# Tuning a minibinder against a mouse MATH domain

The target is the MATH domain of mouse TD and POZ domain-containing protein 4.

Target sequence: KLCYRWTISNFSFFVEETEEYITSLVFSLEDNDKMTWCLRVYPTGVDEKNKDYVSLYLILLSCEKGSVWAKFEVCILNAKGEKCNTERIPSFSRIQPHQPFGFEKFITRDSFLSPAQVLTPDDKFTLLCKV

Starting minibinder: SRLLDKIREIAQANPNPEDAARKIARLVRENSSKGVYTFVLPLDDGSFVGGRVRRTGDRYRVTLLKFLVVPGDPLTHDMDIYRFDFLESQLN

Structure prediction before any mutation:
């Protein structure tokens, strides 16, 4: 089971158009080059139909056997470090390399930027995922 | 590869992100005809720099991503985002 934490700072400079995204660095369990992953975030949605959402995907980059069976859970940590907006794909799914796996409607942009939730304290946000 | 080596040199020599971004944009303009040029490079101190240079007409938008792998925790990454817009005339 792999647990990955990604904190993005100066997020307000990262105002991308719909369909634009950023990726994390490559991560793997114990530097295992045989099975590697990254996260991909679309701050203004993966497409026009999702422009009011942040889209979030897990990307399998490499594996030995053509595909991997995995579960996926991801959340945002709030200013207090508590898990918020947990989304999960709870059943083992076959994940193919370079095929996005996750949530086109991870969180609405209104909730994500809401002062009441405080999910982007000091212009930072933190994603925590389990694969 | 030679372009990537020069980008790495610029990133390591220019801790100020705007200075790095300007020099990287100038270098990409001189060495690539792509409308969008992207990179991710390891630096000598164990950090990484990623970037995107997007050309639209006479404008260059440079996004720099500075990554830190948290010491002792290879599955925790911090990333700082910087974005700069330059006109072609500002790169001469």

Every structure here is a computed model of the two proteins together, and every outcome is a prediction rather than a measurement.

## The binder's fourth strand and the loop before it

What does p.Leu75Asn + p.Thr76Glu + p.Asp78Glu do to the starting binder? Its loop residue Leu75 rests against target Leu2, Tyr4 and Phe27, while on its fourth strand Thr76 meets target Arg5 and Asp78 grazes target Thr7.

The modelled interface deteriorates. Glu76 forms a salt bridge with target Arg5, but Asn75 loses leucine's nonpolar contacts. No single replacement can be blamed.

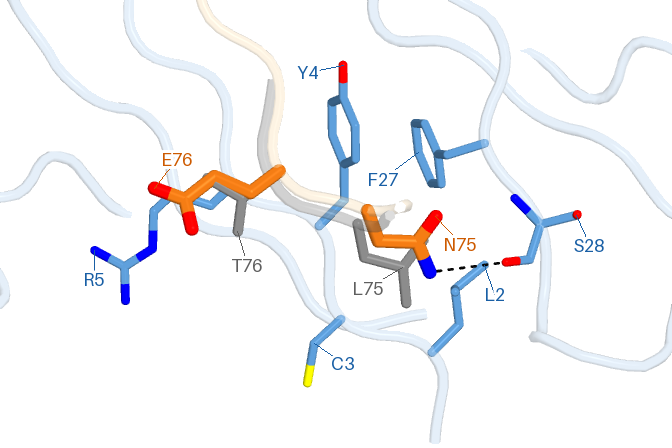
Close-up of p.Leu75Asn + p.Thr76Glu near target Leu2, Arg5 and Phe27, with old side chains gray, new ones orange and target residues blue. Here and below, any dashes link polar atoms that lie close in one sampled model; the description keeps to bonds found in a majority of the models.

How does p.Leu75Trp + p.His77Gln + p.Met79Thr fare? Just beyond the binder's Leu75, His77 hydrogen-bonds to target Tyr4 and touches Leu25, and binder Met79 lies against target Trp6 and Ile8.

This mutant is predicted to destabilize the complex greatly. Backbone hydrogen bonds between the paired strands survive, but Trp75 loses target Tyr4 and Phe27, and Thr79 trades its packing for a hydrogen bond to target Trp6. Polar contacts may be poor compensation for nonpolar ones here.

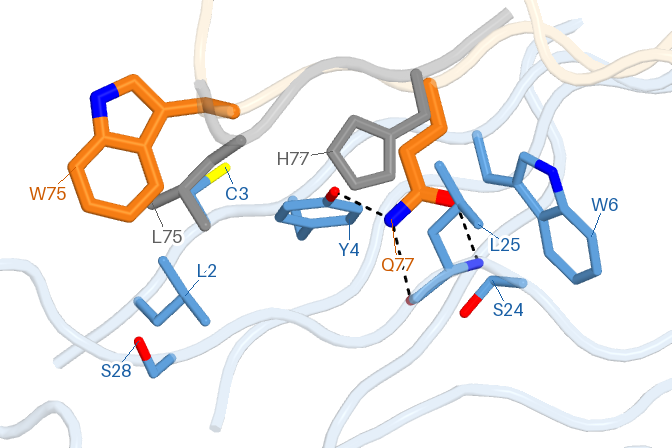
The replacements p.His77Gln + p.Leu75Trp beside target Leu2, Tyr4 and Leu25.

What about p.His77Trp alone, enlarging the ring beside target Tyr4 and Leu25?

The modelled interface deteriorates sharply, so the start remains the best design so far. Tryptophan additionally reaches target Trp6, Ser24 and Phe27, but loses the hydrogen bond to Tyr4. The site seems to prefer a compact ring with a well-placed polar atom.

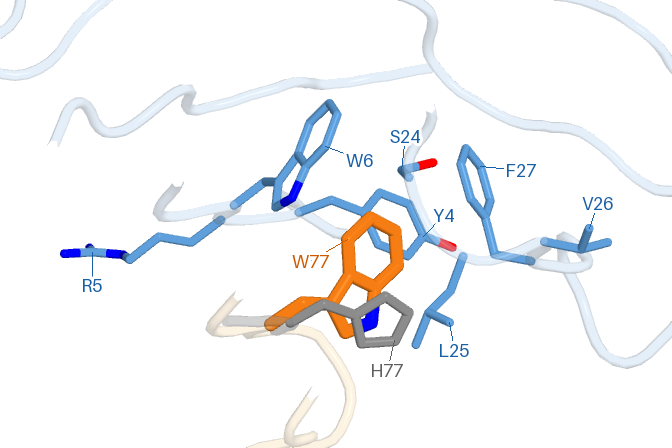
The replacement p.His77Trp among target Tyr4, Trp6, Leu25 and Phe27.

## Across the binder's sheet

What follows from p.Thr38Arg + p.Phe67Ser + p.Asp80Thr? Binder Thr38, on the first strand, has no steady target contact. Phe67, on the third, covers target Ser24 and Leu25, and Asp80, on the fourth, hydrogen-bonds to target Ser9.

The modelled interface improves, and all three replacements carry forward. Arg38 pairs with target Glu20, Ser67 still touches target Leu25, and Thr80 sits against target Ser9. The added charge pair plausibly helps, though its effect is not isolated.

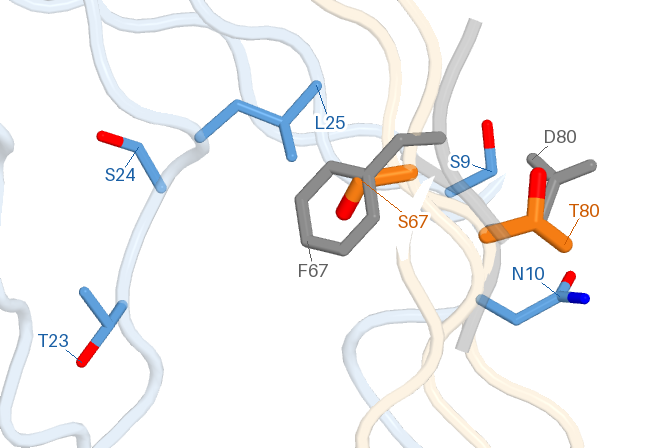
The replacements p.Phe67Ser + p.Asp80Thr with target Ser9, Ser24 and Leu25.

How does this new design respond to p.Arg52Lys + p.Leu75Asn + p.His77Tyr? Its second-strand Arg52 forms salt bridges with target Glu16 and Glu20, its Leu75 touches target Leu2 and Phe27, and its His77 bonds to target Tyr4.

The combination is predicted to destabilize the complex and is dropped. Tyr77 hydrogen-bonds to target Tyr4, Trp6 and Ser24, while Lys52 loses target Glu16 and Asn75 keeps only its backbone bond. Tyrosine may fit poorly despite its extra bonds.

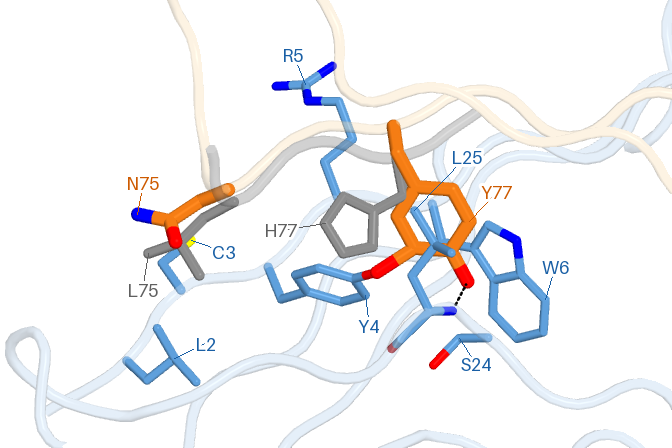
The replacements p.His77Tyr + p.Leu75Asn near target Tyr4, Trp6 and Ser24.

What happens with p.Met79Ser + p.Thr80Tyr + p.Ile81Thr? Binder Met79 contacts target Trp6, Ile8 and Ile22; binder Thr80 meets target Ser9; and binder Ile81 nestles among target Ile8, Asn10, Phe13 and Phe14.

Here the modelled interface deteriorates. Tyr80 stays on target Ser9 and Ser79 hydrogen-bonds to target Trp6, but neither Ser79 nor Thr81 reaches target Ile8. Small polar side chains probably leave this hydrophobic patch poorly covered.

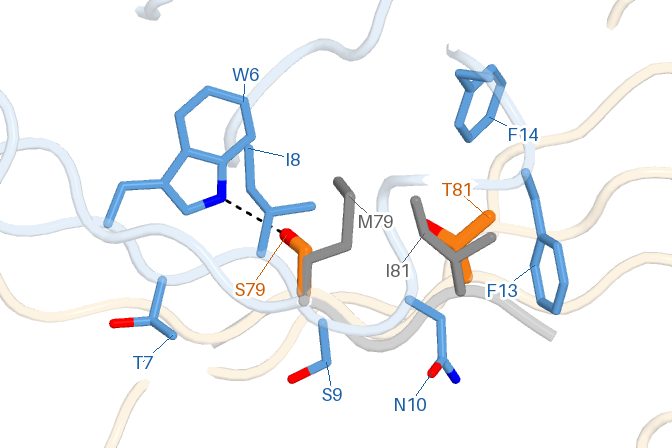
The replacements p.Ile81Thr + p.Met79Ser facing target Trp6, Ile8, Phe13 and Phe14.

Where does p.Arg52Lys + p.Thr63Ile + p.Leu68Arg lead? Binder Arg52 pairs with target Glu16 and Glu20, while on the third strand Thr63 touches target Phe14 and binder Leu68 only brushes target Leu25.

This set is predicted to stabilize the complex and gives the best design so far. Lys52 keeps both salt bridges, Ile63 and Arg68 retain their predecessors' contacts, and binder Arg54 gains a bridge to target Glu17. Isoleucine may suit the target's Phe14 ring better than polar threonine, but the credit cannot be divided.

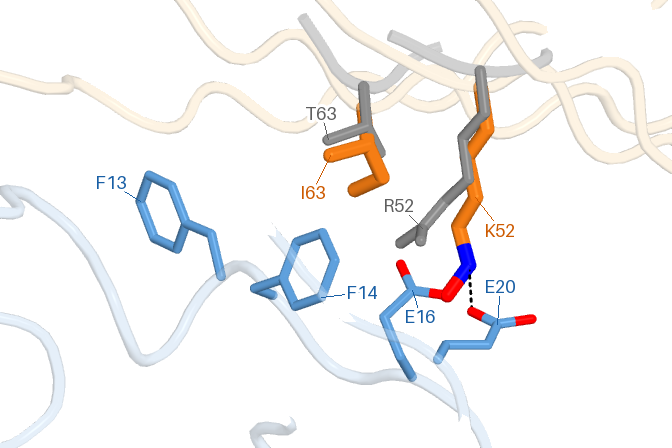
The replacements p.Arg52Lys + p.Thr63Ile beside target Phe14, Glu16 and Glu20.

## Along the paired strands

What does p.Leu75Asn do by itself, removing the leucine that touches target Leu2 and Phe27?

The modelled interface holds about steady, and leucine stays. Asn75 keeps the backbone bond to target Arg5 and meets target Lys1. This suggests that the earlier Asn75 mutants suffered mainly from their other replacements, although their backgrounds differ.

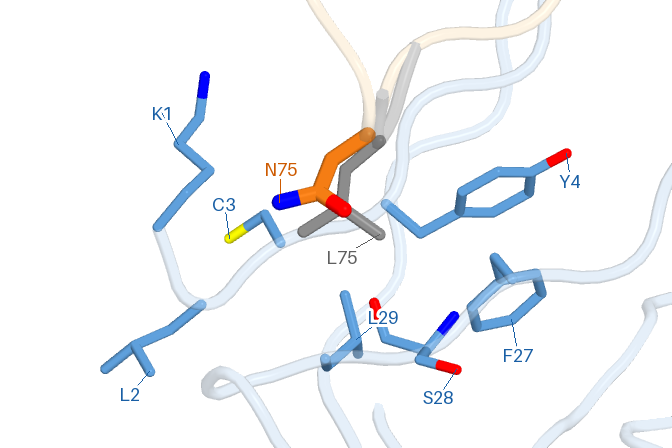
The replacement p.Leu75Asn near target Lys1, Leu2 and Phe27.

And p.Arg55Lys + p.Ser67Thr + p.Arg83Pro? In the binder, second-strand Arg55 has no steady target partner, Ser67 touches target Leu25, and fourth-strand Arg83 leans on target Phe13.

Predicted stability is essentially unchanged, and none is kept. Thr67 and Pro83 hold the same partners and Lys55 still has none, which may explain the tolerance.

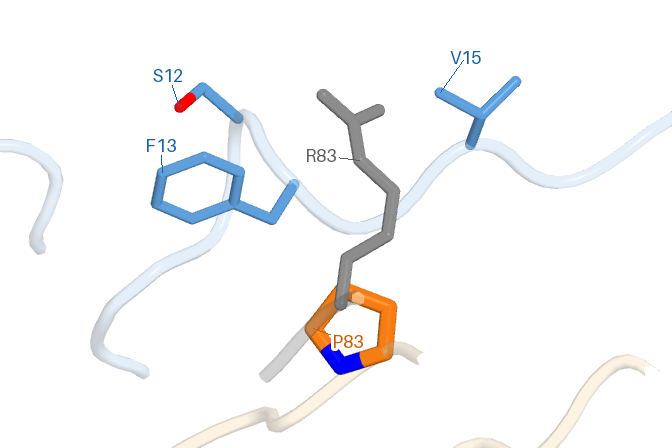
The replacement p.Arg83Pro beside target Ser12, Phe13 and Val15.

How does p.Met79Trp fare, where methionine lies against target Trp6 and Ile22?

It is predicted to destabilize the complex severely. Tryptophan touches target Trp6, Ile8, Ser24 and Leu25, but binder Leu75 loses target Phe27 and binder Ile81 loses target Phe13. The rigid ring may disturb how the rest of the strand settles.

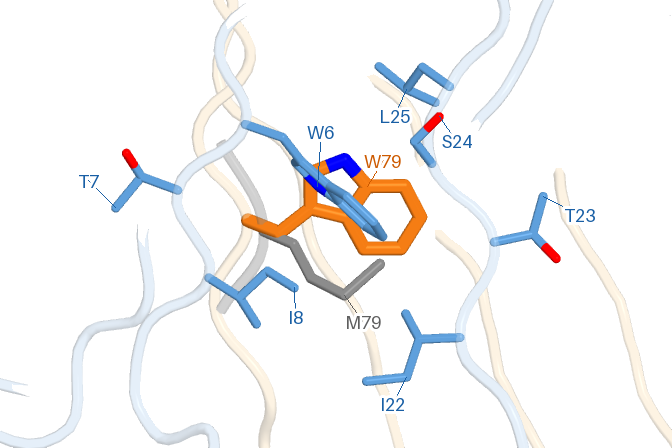
The replacement p.Met79Trp among target Trp6, Ile8, Ile22 and Leu25.

What comes of p.Arg38Lys + p.His77Lys + p.Tyr82Ile? Binder Arg38 pairs with target Glu20, binder His77 bonds to target Tyr4, and binder Tyr82 skims target Phe13.

The modelled interface deteriorates drastically. The binder cannot be placed reliably, so contacts offer no explanation. A charged lysine at position 77 is one suspect, given the other results there.

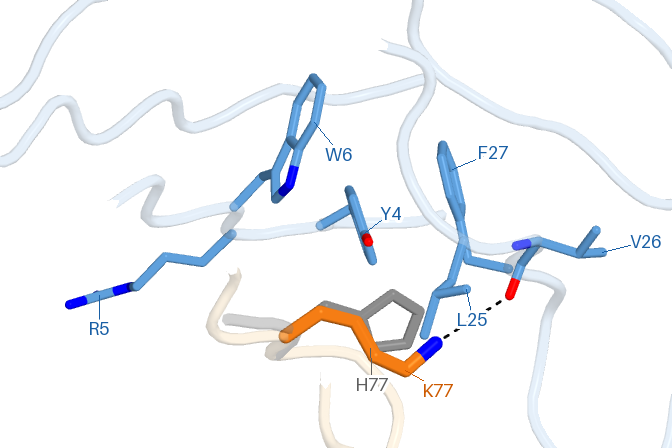
The replacement p.His77Lys with target Tyr4, Trp6 and Leu25.

What is the effect of p.Arg54Lys + p.Met79Leu + p.Thr80Val? The binder's second-strand Arg54 pairs with target Glu17, its Met79 touches target Trp6 and Ile22, and its Thr80 meets target Ser9.

The modelled interface is about as good as before, and the mutant is set aside. Lys54 and Val80 preserve those contacts, while Leu79 rests on target Trp6 and Ile8. A medium-sized aliphatic side chain appears sufficient at position 79.

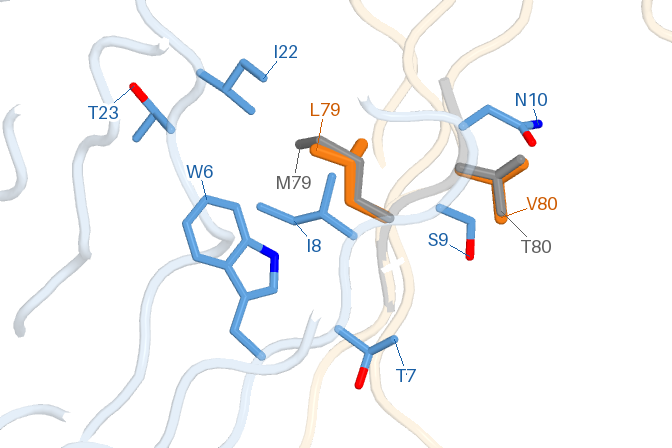
The replacements p.Met79Leu + p.Thr80Val against target Trp6, Ile8 and Ser9.

## Around target Ile22 and Leu25

What does p.Phe48Gln do on the binder's second strand, where phenylalanine touches target Leu25?

The modelled interface improves, making this the best design so far. Glutamine touches the same leucine, so the contacts do not explain the gain. A polar side chain might suit the position if it is partly exposed to water.

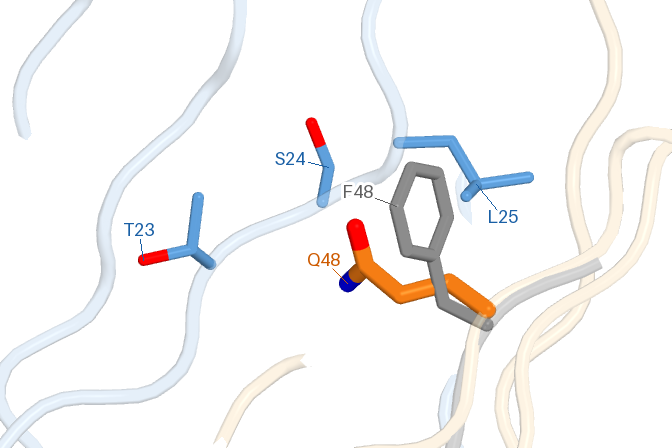
The replacement p.Phe48Gln beside target Thr23, Ser24 and Leu25.

How about p.Leu65Ile + p.Ser67Trp + p.Thr76Tyr? The binder's third-strand Leu65 contacts target Phe14 and Ile22, its Ser67 touches target Leu25, and its Thr76 meets target Arg5.

Together they are predicted to destabilize the complex. Trp67 hydrogen-bonds to the target's Thr23 backbone and binder Tyr76 to target Thr7, but Ile65 hardly reaches leucine's former partners. Looser packing there, or bulk at position 67, may outweigh the new bonds.

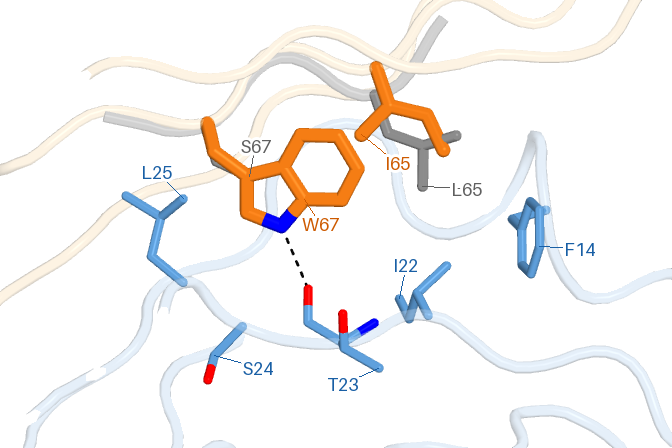
The replacements p.Ser67Trp + p.Leu65Ile near target Phe14, Ile22, Thr23 and Leu25.

What results from p.Thr76Asp + p.Met79Tyr + p.Thr80Asn? The binder's threonines touch target Arg5 and Ser9 respectively, and its methionine contacts target Trp6, Ile8 and Ile22.

The modelled interface deteriorates. Asp76 and Tyr79 keep the same partners, but Asn80 only grazes target Ser9, binder Leu65 loses target Ile22, and binder Ile81 loses target Ile8. An aromatic ring at position 79 may again be displacing its neighbors.

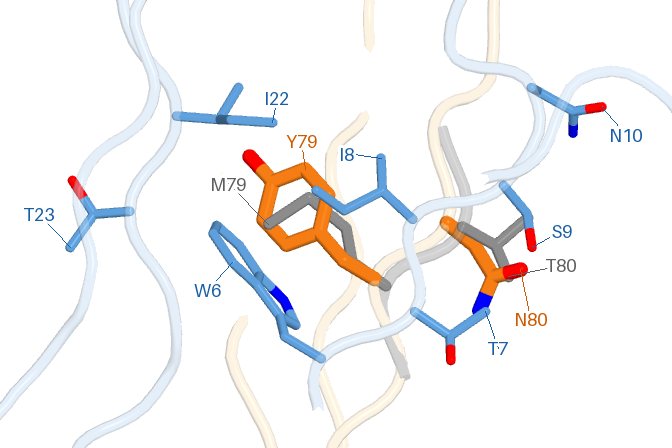
The replacements p.Met79Tyr + p.Thr80Asn with target Trp6, Ile8, Ser9 and Ile22.

What happens when p.Ser67Glu lengthens the side chain touching target Leu25?

Predicted stability stays about level, and serine remains. Glutamate hydrogen-bonds to target Trp6 and the Leu25 backbone, gains perhaps offset by the cost of drawing a charge out of water.

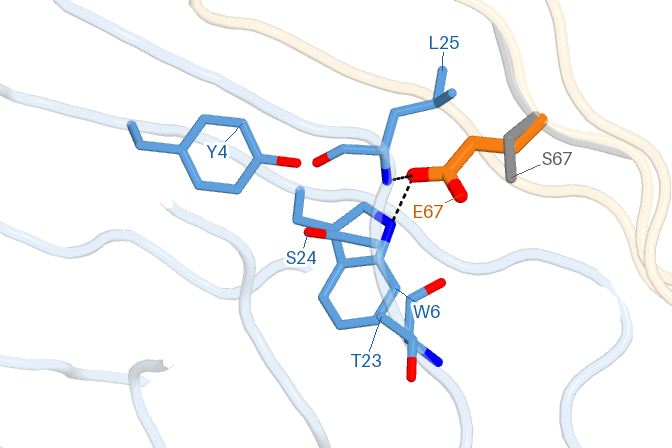
The replacement p.Ser67Glu near target Trp6, Ser24 and Leu25.

## The whole interface

The best design overall carries p.Thr38Arg + p.Phe48Gln + p.Arg52Lys + p.Thr63Ile + p.Phe67Ser + p.Leu68Arg + p.Asp80Thr, and its modelled interface improves greatly on the start.

Final sequence: SRLLDKIREIAQANPNPEDAARKIARLVRENSSKGVYRFVLPLDDGSQVGGKVRRTGDRYRVILLKSRVVPGDPLTHDMTIYRFDFLESQLN

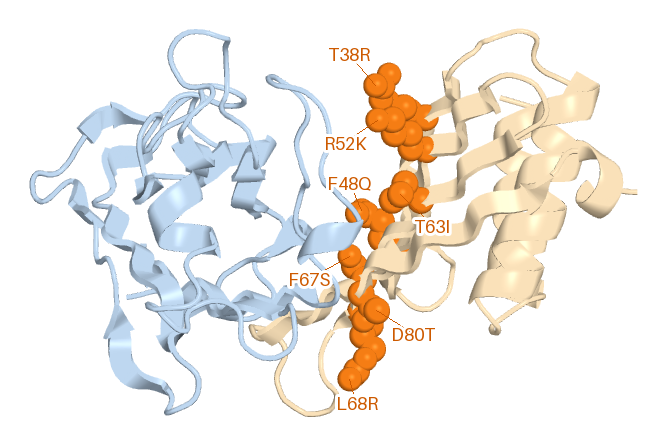
The final complex, with the target pale blue, the binder pale orange and side chains that differ from the start as orange spheres.

The predictions favor a binder strand whose backbone pairs with target Arg5, Thr7 and Ser9. Along it, they favor histidine at position 77 against target Tyr4, and methionine or leucine at 79 over target Trp6 and Ile8. Binder Ile81 and Leu65 appear worth keeping for the hydrophobic patch around target Phe14, though neither is tested alone.

Nearby, the favored designs put positive side chains at binder positions 38 and 52, facing the target's acidic Glu16 and Glu20 patch, with glutamine at 48 and a polar residue such as serine at 67. Binder position 75 tolerates asparagine. The predictions argue against tryptophan at 77 or 79 and, less directly, against other substitutes for His77 and against tyrosine or small polar residues at 79, even when these add hydrogen bonds.